# Side-chain chemistry of a minibinder against a SecDF head subdomain

An exposed strand edge offers backbone hydrogen bonds, but water can satisfy these too, so a binder must pair with the strand while accommodating the mixed polar and nonpolar side chains around it. The site considered here, on a SecDF P1 head subdomain-containing protein from Microbacterium, poses this problem along a strand and a neighbouring loop.

Target sequence: MSRRTLPTMFLLAAVAAGAAGCAMPWTPAGGKSGPLTADLTFAAVVEQTDQECPAGDATAFDTSWPGEDGAAQCTFVDPDEQFIVTSGEIELVVPEGEDGTAQNYVTISLDDADATVLAELTETLVDRPQPQNQLAIIIDGEVESMPAVMEPIVDSEMQISGGNDMSTVYDKLTG

Starting 66-residue minibinder: MRRRAIIIDPEYFRRRGRGPFPAAISSDDPELLREFLRKNYPDLTEEEIEEIVREAMEEVRRMRRR

A model of the two together, with the target as the first chain:
């Protein structure tokens, strides 16, 4: 007689009726994680202007947020002080225990080689006058954030938070 | 787990009426943030600076409770 399969089917047998499954229609398990699939670039900021980006300038980037009153804006980076992340792990974190006021955040985990490059880059930025002390975080050709580097980023992990919808940032990074 | 880069989006501060920051901050050290604010936003009072620092550090603590 053919041998019985002990597949995962027993793991699903307890899900009878499913009536309780709809009591709290949260997105699955609060958060999610996945590999980086977008182009992610870290770059030293040179200047930000209140003008549209000049066409064909490989150092000029649009931002993902609007300018004040819909004004144009453009961020210029140093082409010699940037790098493209080769691989990473992205996590969308949904804090537990908050009733509608909790803000999500995104964690970006770099491999050791990329983390070393980022640490070296941010060490050069720390003492510069603003805006040259800022690090542009560029996702698929748009600046998502430009933190001022107040101390070198020496860990392989960074967390991004703000008033924006972080699930959109996660989708950009893993999409 | 130490020295994580904490990036607080400048939109957080704009929504609280503190005017435009040109960038988010990348540190969890309140003294560095105070010095940054005094240097780059000289029109802020010490009371306003302490309120901004308190709110930023609360956000940092929330992110670290993982």

All structures and outcomes here are computed predictions, and no binding has been measured. Initially, the binder's first strand pairs with target Q159 and S161, and its second with target A148. Its second helix lies against target M150, and its third reaches target Q103 and Y105. Edited positions always belong to the binder, and each mutant is made from and compared with the current lead, the best design so far.

1. With P to R at position 20 and F to Y at position 36, predicted affinity is essentially unchanged. Binder Y36 keeps the contacts with target A148 and M150 and hydrogen-bonds to target Q130, while position 20 stays peripheral. The pose shifts without net benefit, and neither edit is kept.

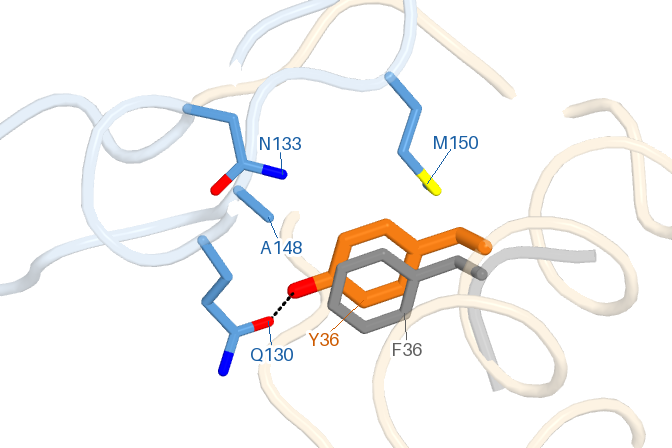
F to Y at position 36 beside target Q130, N133, A148 and M150, with the old side chain gray, the new one orange and target residues blue. Dashes in these pictures mark polar contacts in a single prediction; some don't hold up in repeat predictions, and the text doesn't count them.

2. Combining R to H at position 14 with R to N at position 15 leaves predicted binding about the same. The arginines only graze target W65 and G163. In a shifted pose, binder H14 meets target E68 and binder N15 has no steady partner. The starting design remains the current lead.

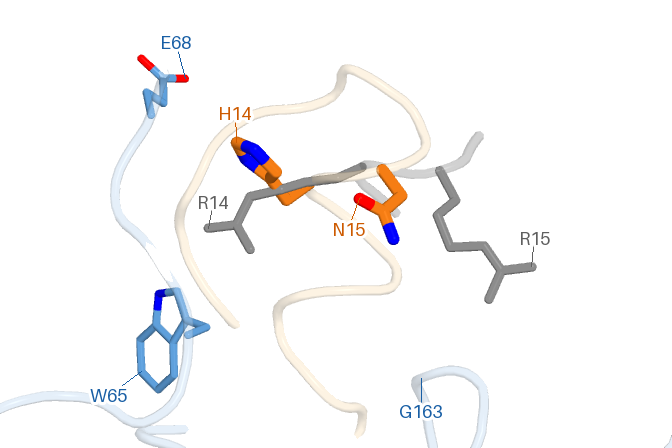
R to H at position 14 and R to N at position 15, with target W65, E68 and G163.

3. The mutant with P to V at position 10 and Y to F at position 12 is predicted to bind more tightly. Neither new residue holds a target contact, but the binder repositions, bringing its P20 against target W65 and its P22 into backbone pairing with target A148. The benefit seems indirect and cannot be assigned to either edit. Both are carried forward.

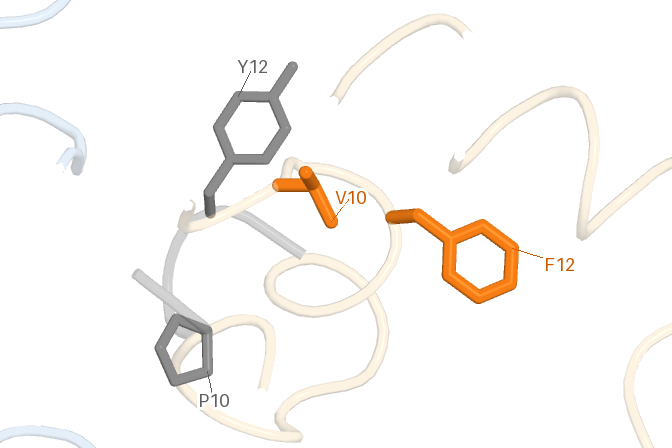
P to V at position 10 and Y to F at position 12, with the old binder overlaid on the new pose.

4. A to F at position 23 is predicted to improve binding. Alanine only brushes target P147, A148 and M150, whereas the ring rests on M150, whose backbone now pairs with binder A24. Methionine's flexible, nonpolar side chain suits an aromatic face, which plausibly explains the gain. The edit joins the current lead.

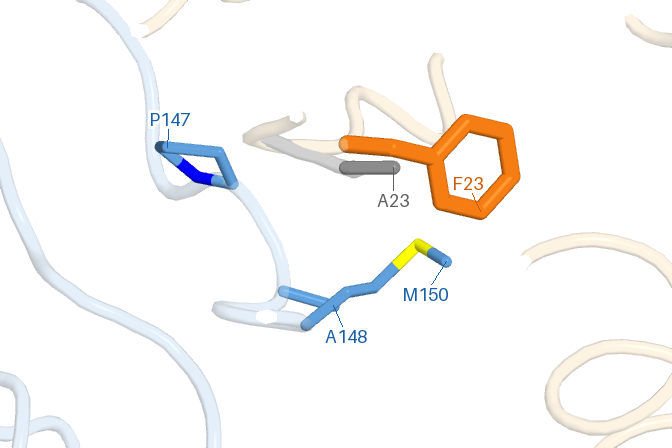
A to F at position 23, with target P147, A148 and M150.

5. With R to Y at position 18, G to P at position 19 and F to L at position 21, the modelled interface improves. These loop positions lack steady target contacts before and after, but hydrogen bonds appear between the backbones of binder F12 and target G162, and between binder R15 and target N164. The altered loop may position the first helix better. All three edits are kept, their separate contributions unknown.

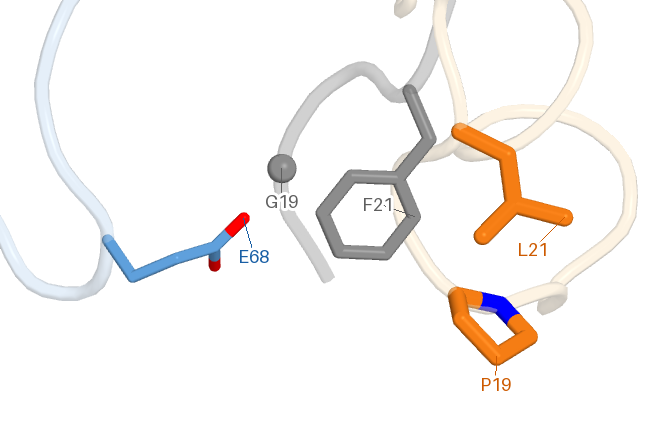
G to P at position 19 and F to L at position 21, with target E68.

6. A to L at position 24 and L to R at position 32 are together predicted to impair binding. Leucine reaches target I153 and arginine forms a salt bridge with target E151, yet the binder loses contacts with target Q159, N164 and Q130. Those losses may outweigh the local gains, and the pair is dropped.

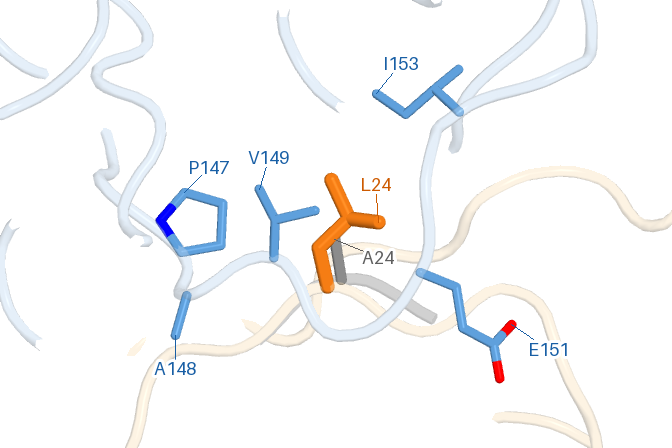
A to L at position 24, with target P147, A148, V149, E151 and I153.

7. After R to T at position 2, R to Y at position 4 and A to K at position 5, predicted affinity falls sharply. The arginines' salt bridges to target E151 and E157 disappear, as does a hydrogen bond to target Q159. The lysine forms its own bridge to E151, apparently too little compensation on this acidic surface. The current lead stands.

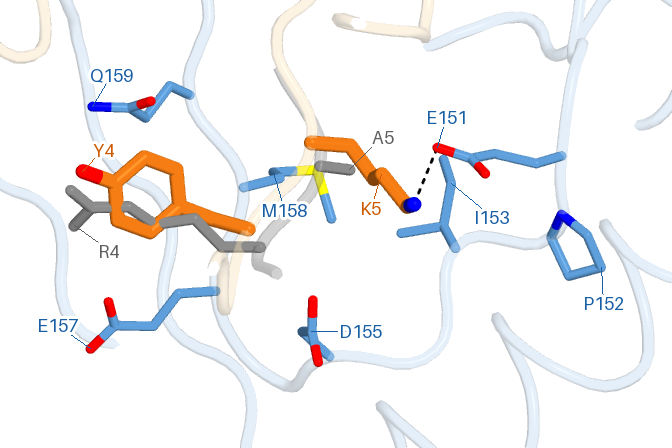
R to Y at position 4 and A to K at position 5, with target residues including E151, I153, E157 and Q159.

8. The mutant carrying F to L at position 12 is predicted to bind more weakly. Phenylalanine lies against target G162 and pairs with its backbone; leucine does neither, and binder R15 loses its bond to target N164. A flat ring may sit better against glycine's exposed backbone, and it is retained.

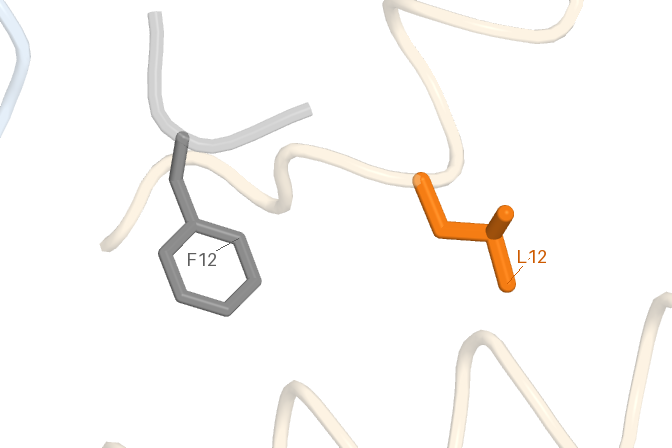
F to L at position 12, with the old binder overlaid on the new pose.

9. With L to W at position 33, the modelled interface deteriorates. Both residues touch target M150, but binder S26 and S27 lose backbone hydrogen bonds to target E151. The bulky indole may displace that binder loop, and leucine stays.

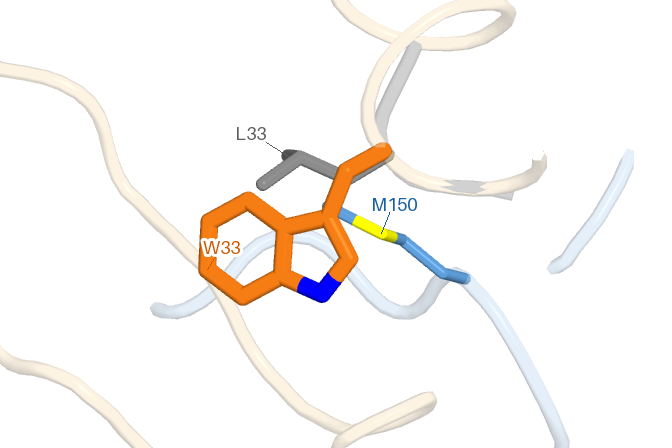
L to W at position 33, with target M150.

10. E to V at position 11 with I to V at position 25 is predicted to impair binding severely. Position 25 still touches target M150, but position 11 loses its hydrogen bond to target N164, and backbone bonds from binder D9 and F12 to target S161 and G162 disappear. The losses cluster near position 11, although either edit could contribute. Neither is kept.

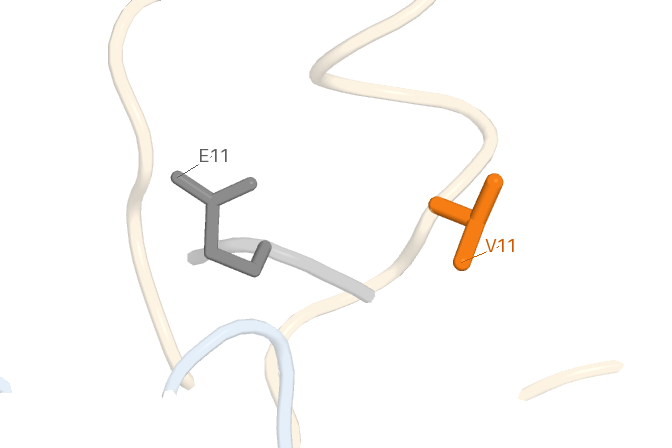
E to V at position 11, with the old binder overlaid on the new pose.

11. With E to K at position 11 alone, predicted affinity falls. Lysine gives up glutamate's bond to target N164 and merely skims target Q103, while binder F12 and R15 lose their hydrogen bonds. The charge reversal appears to unsettle the first helix against the target and is discarded.

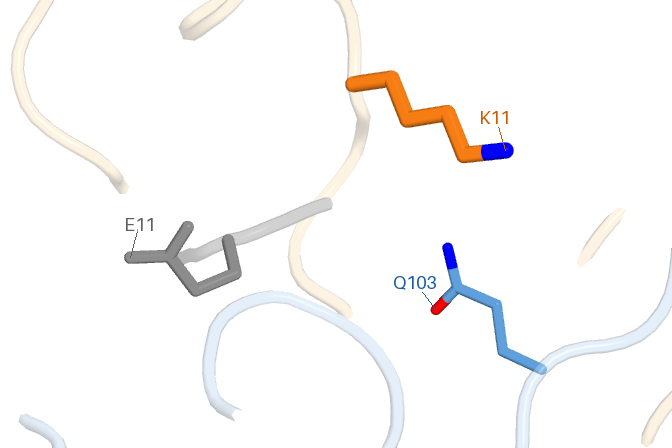
E to K at position 11 near target Q103, with the old binder overlaid on the new pose.

12. The mutant combining A to D at position 5, F to L at position 36 and E to V at position 59 is predicted to bind more weakly. Aspartate gains hydrogen bonds to the backbone of target V154 and D155, but leucine loses the ring's contact with target A148, and valine cannot replace glutamate's bond to target S161. No single cause is isolated, and the current lead is unchanged.

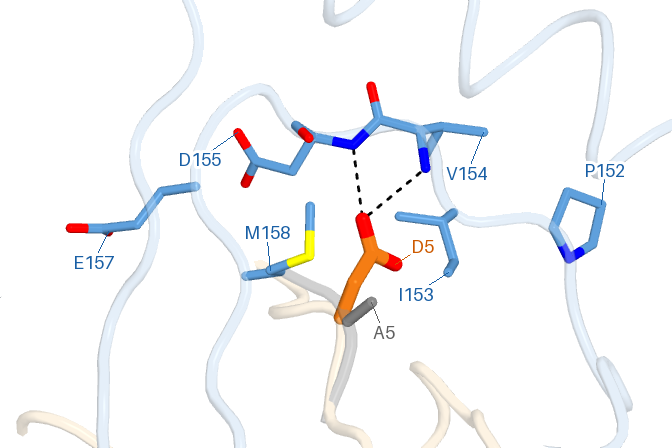
A to D at position 5, with target residues including I153, V154, D155 and M158.

13. With E to N at position 11 and S to I at position 26, predicted affinity rises sharply. Isoleucine stays against target E151 and extends to target I153, a plausible hydrophobic gain. Asparagine loses the bond to target N164, while binder F12 and R14 gain contacts with target G163 and P66. Glutamate is thus dispensable in this pairing, though neither edit can be credited alone. Both enter the current lead.

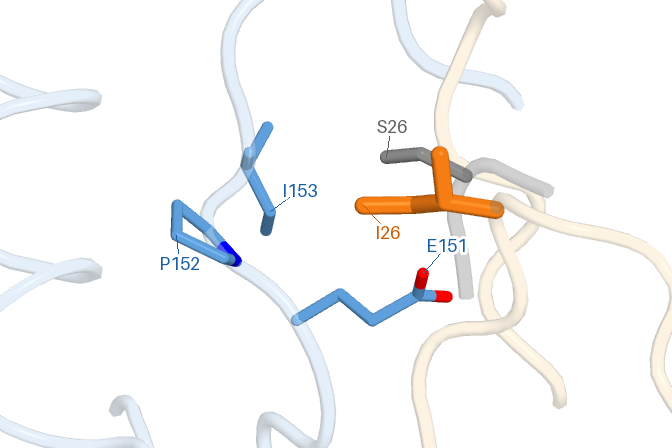
S to I at position 26, with target E151, P152 and I153.

14. Given A to Q at position 5, P to F at position 22 and I to E at position 25, the modelled interface deteriorates drastically. The binder can no longer be placed reliably, so no new contacts explain the result. The original residues lie by target I153, P147 and M150, nonpolar neighbours that may tolerate added bulk or charge poorly. None of the edits is kept.

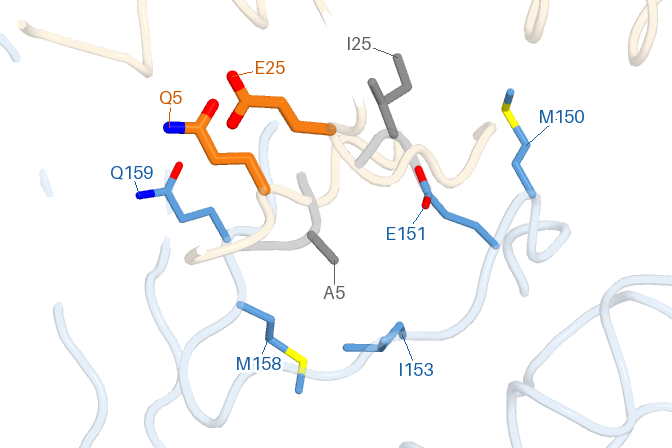
A to Q at position 5 and I to E at position 25, with target M150, E151, I153, M158 and Q159.

15. R to Q at position 15 is predicted to impair binding. Glutamine trades arginine's hydrogen bond to the backbone of target G162 for one to target N164, and nearby binder residues lose contacts with target I160, G163 and W65. Arginine stays; it probably matters more now than in mutant 2, where the arginine being replaced hardly engages the target.

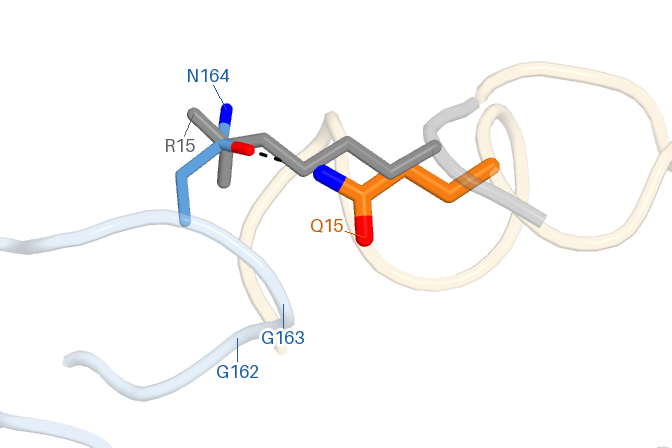
R to Q at position 15, with target G162, G163 and N164.

The best design overall is mutant 13, which also carries the edits of mutants 3, 4 and 5. Its interface is confidently modelled, and it is predicted to bind far more tightly than the starting design.

Final sequence: MRRRAIIIDVNFFRRRGYPPLPFAIISDDPELLREFLRKNYPDLTEEEIEEIVREAMEEVRRMRRR

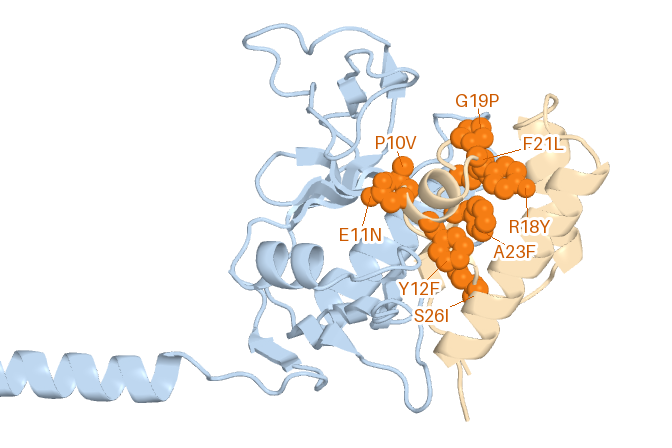
The final complex, with the target pale blue, the binder pale orange and side chains that differ from the start as orange spheres.

The predictions favour backbone pairing on both sides of the site: binder positions 5, 7 and 9 with target Q159 and S161, and positions 22 and 24 with target A148. Nonpolar side chains complete this framework, with binder F23, L32, L33 and F36 around target M150, and binder A5 and I26 against target I153. At the margins, the predictions favour phenylalanine at position 12 and arginine at position 15 beside target G162. Arginine at position 4 facing target E157 and glutamate at position 59 facing target S161 also appear useful, though only from combined edits.

They disfavour tryptophan at position 33, leucine at 12, lysine at 11 and glutamine at 15, and, less certainly, added bulk at 22 or 24 and polar or charged replacements at 5 or 25. A new local contact seems to help little when it costs the binder its fit elsewhere.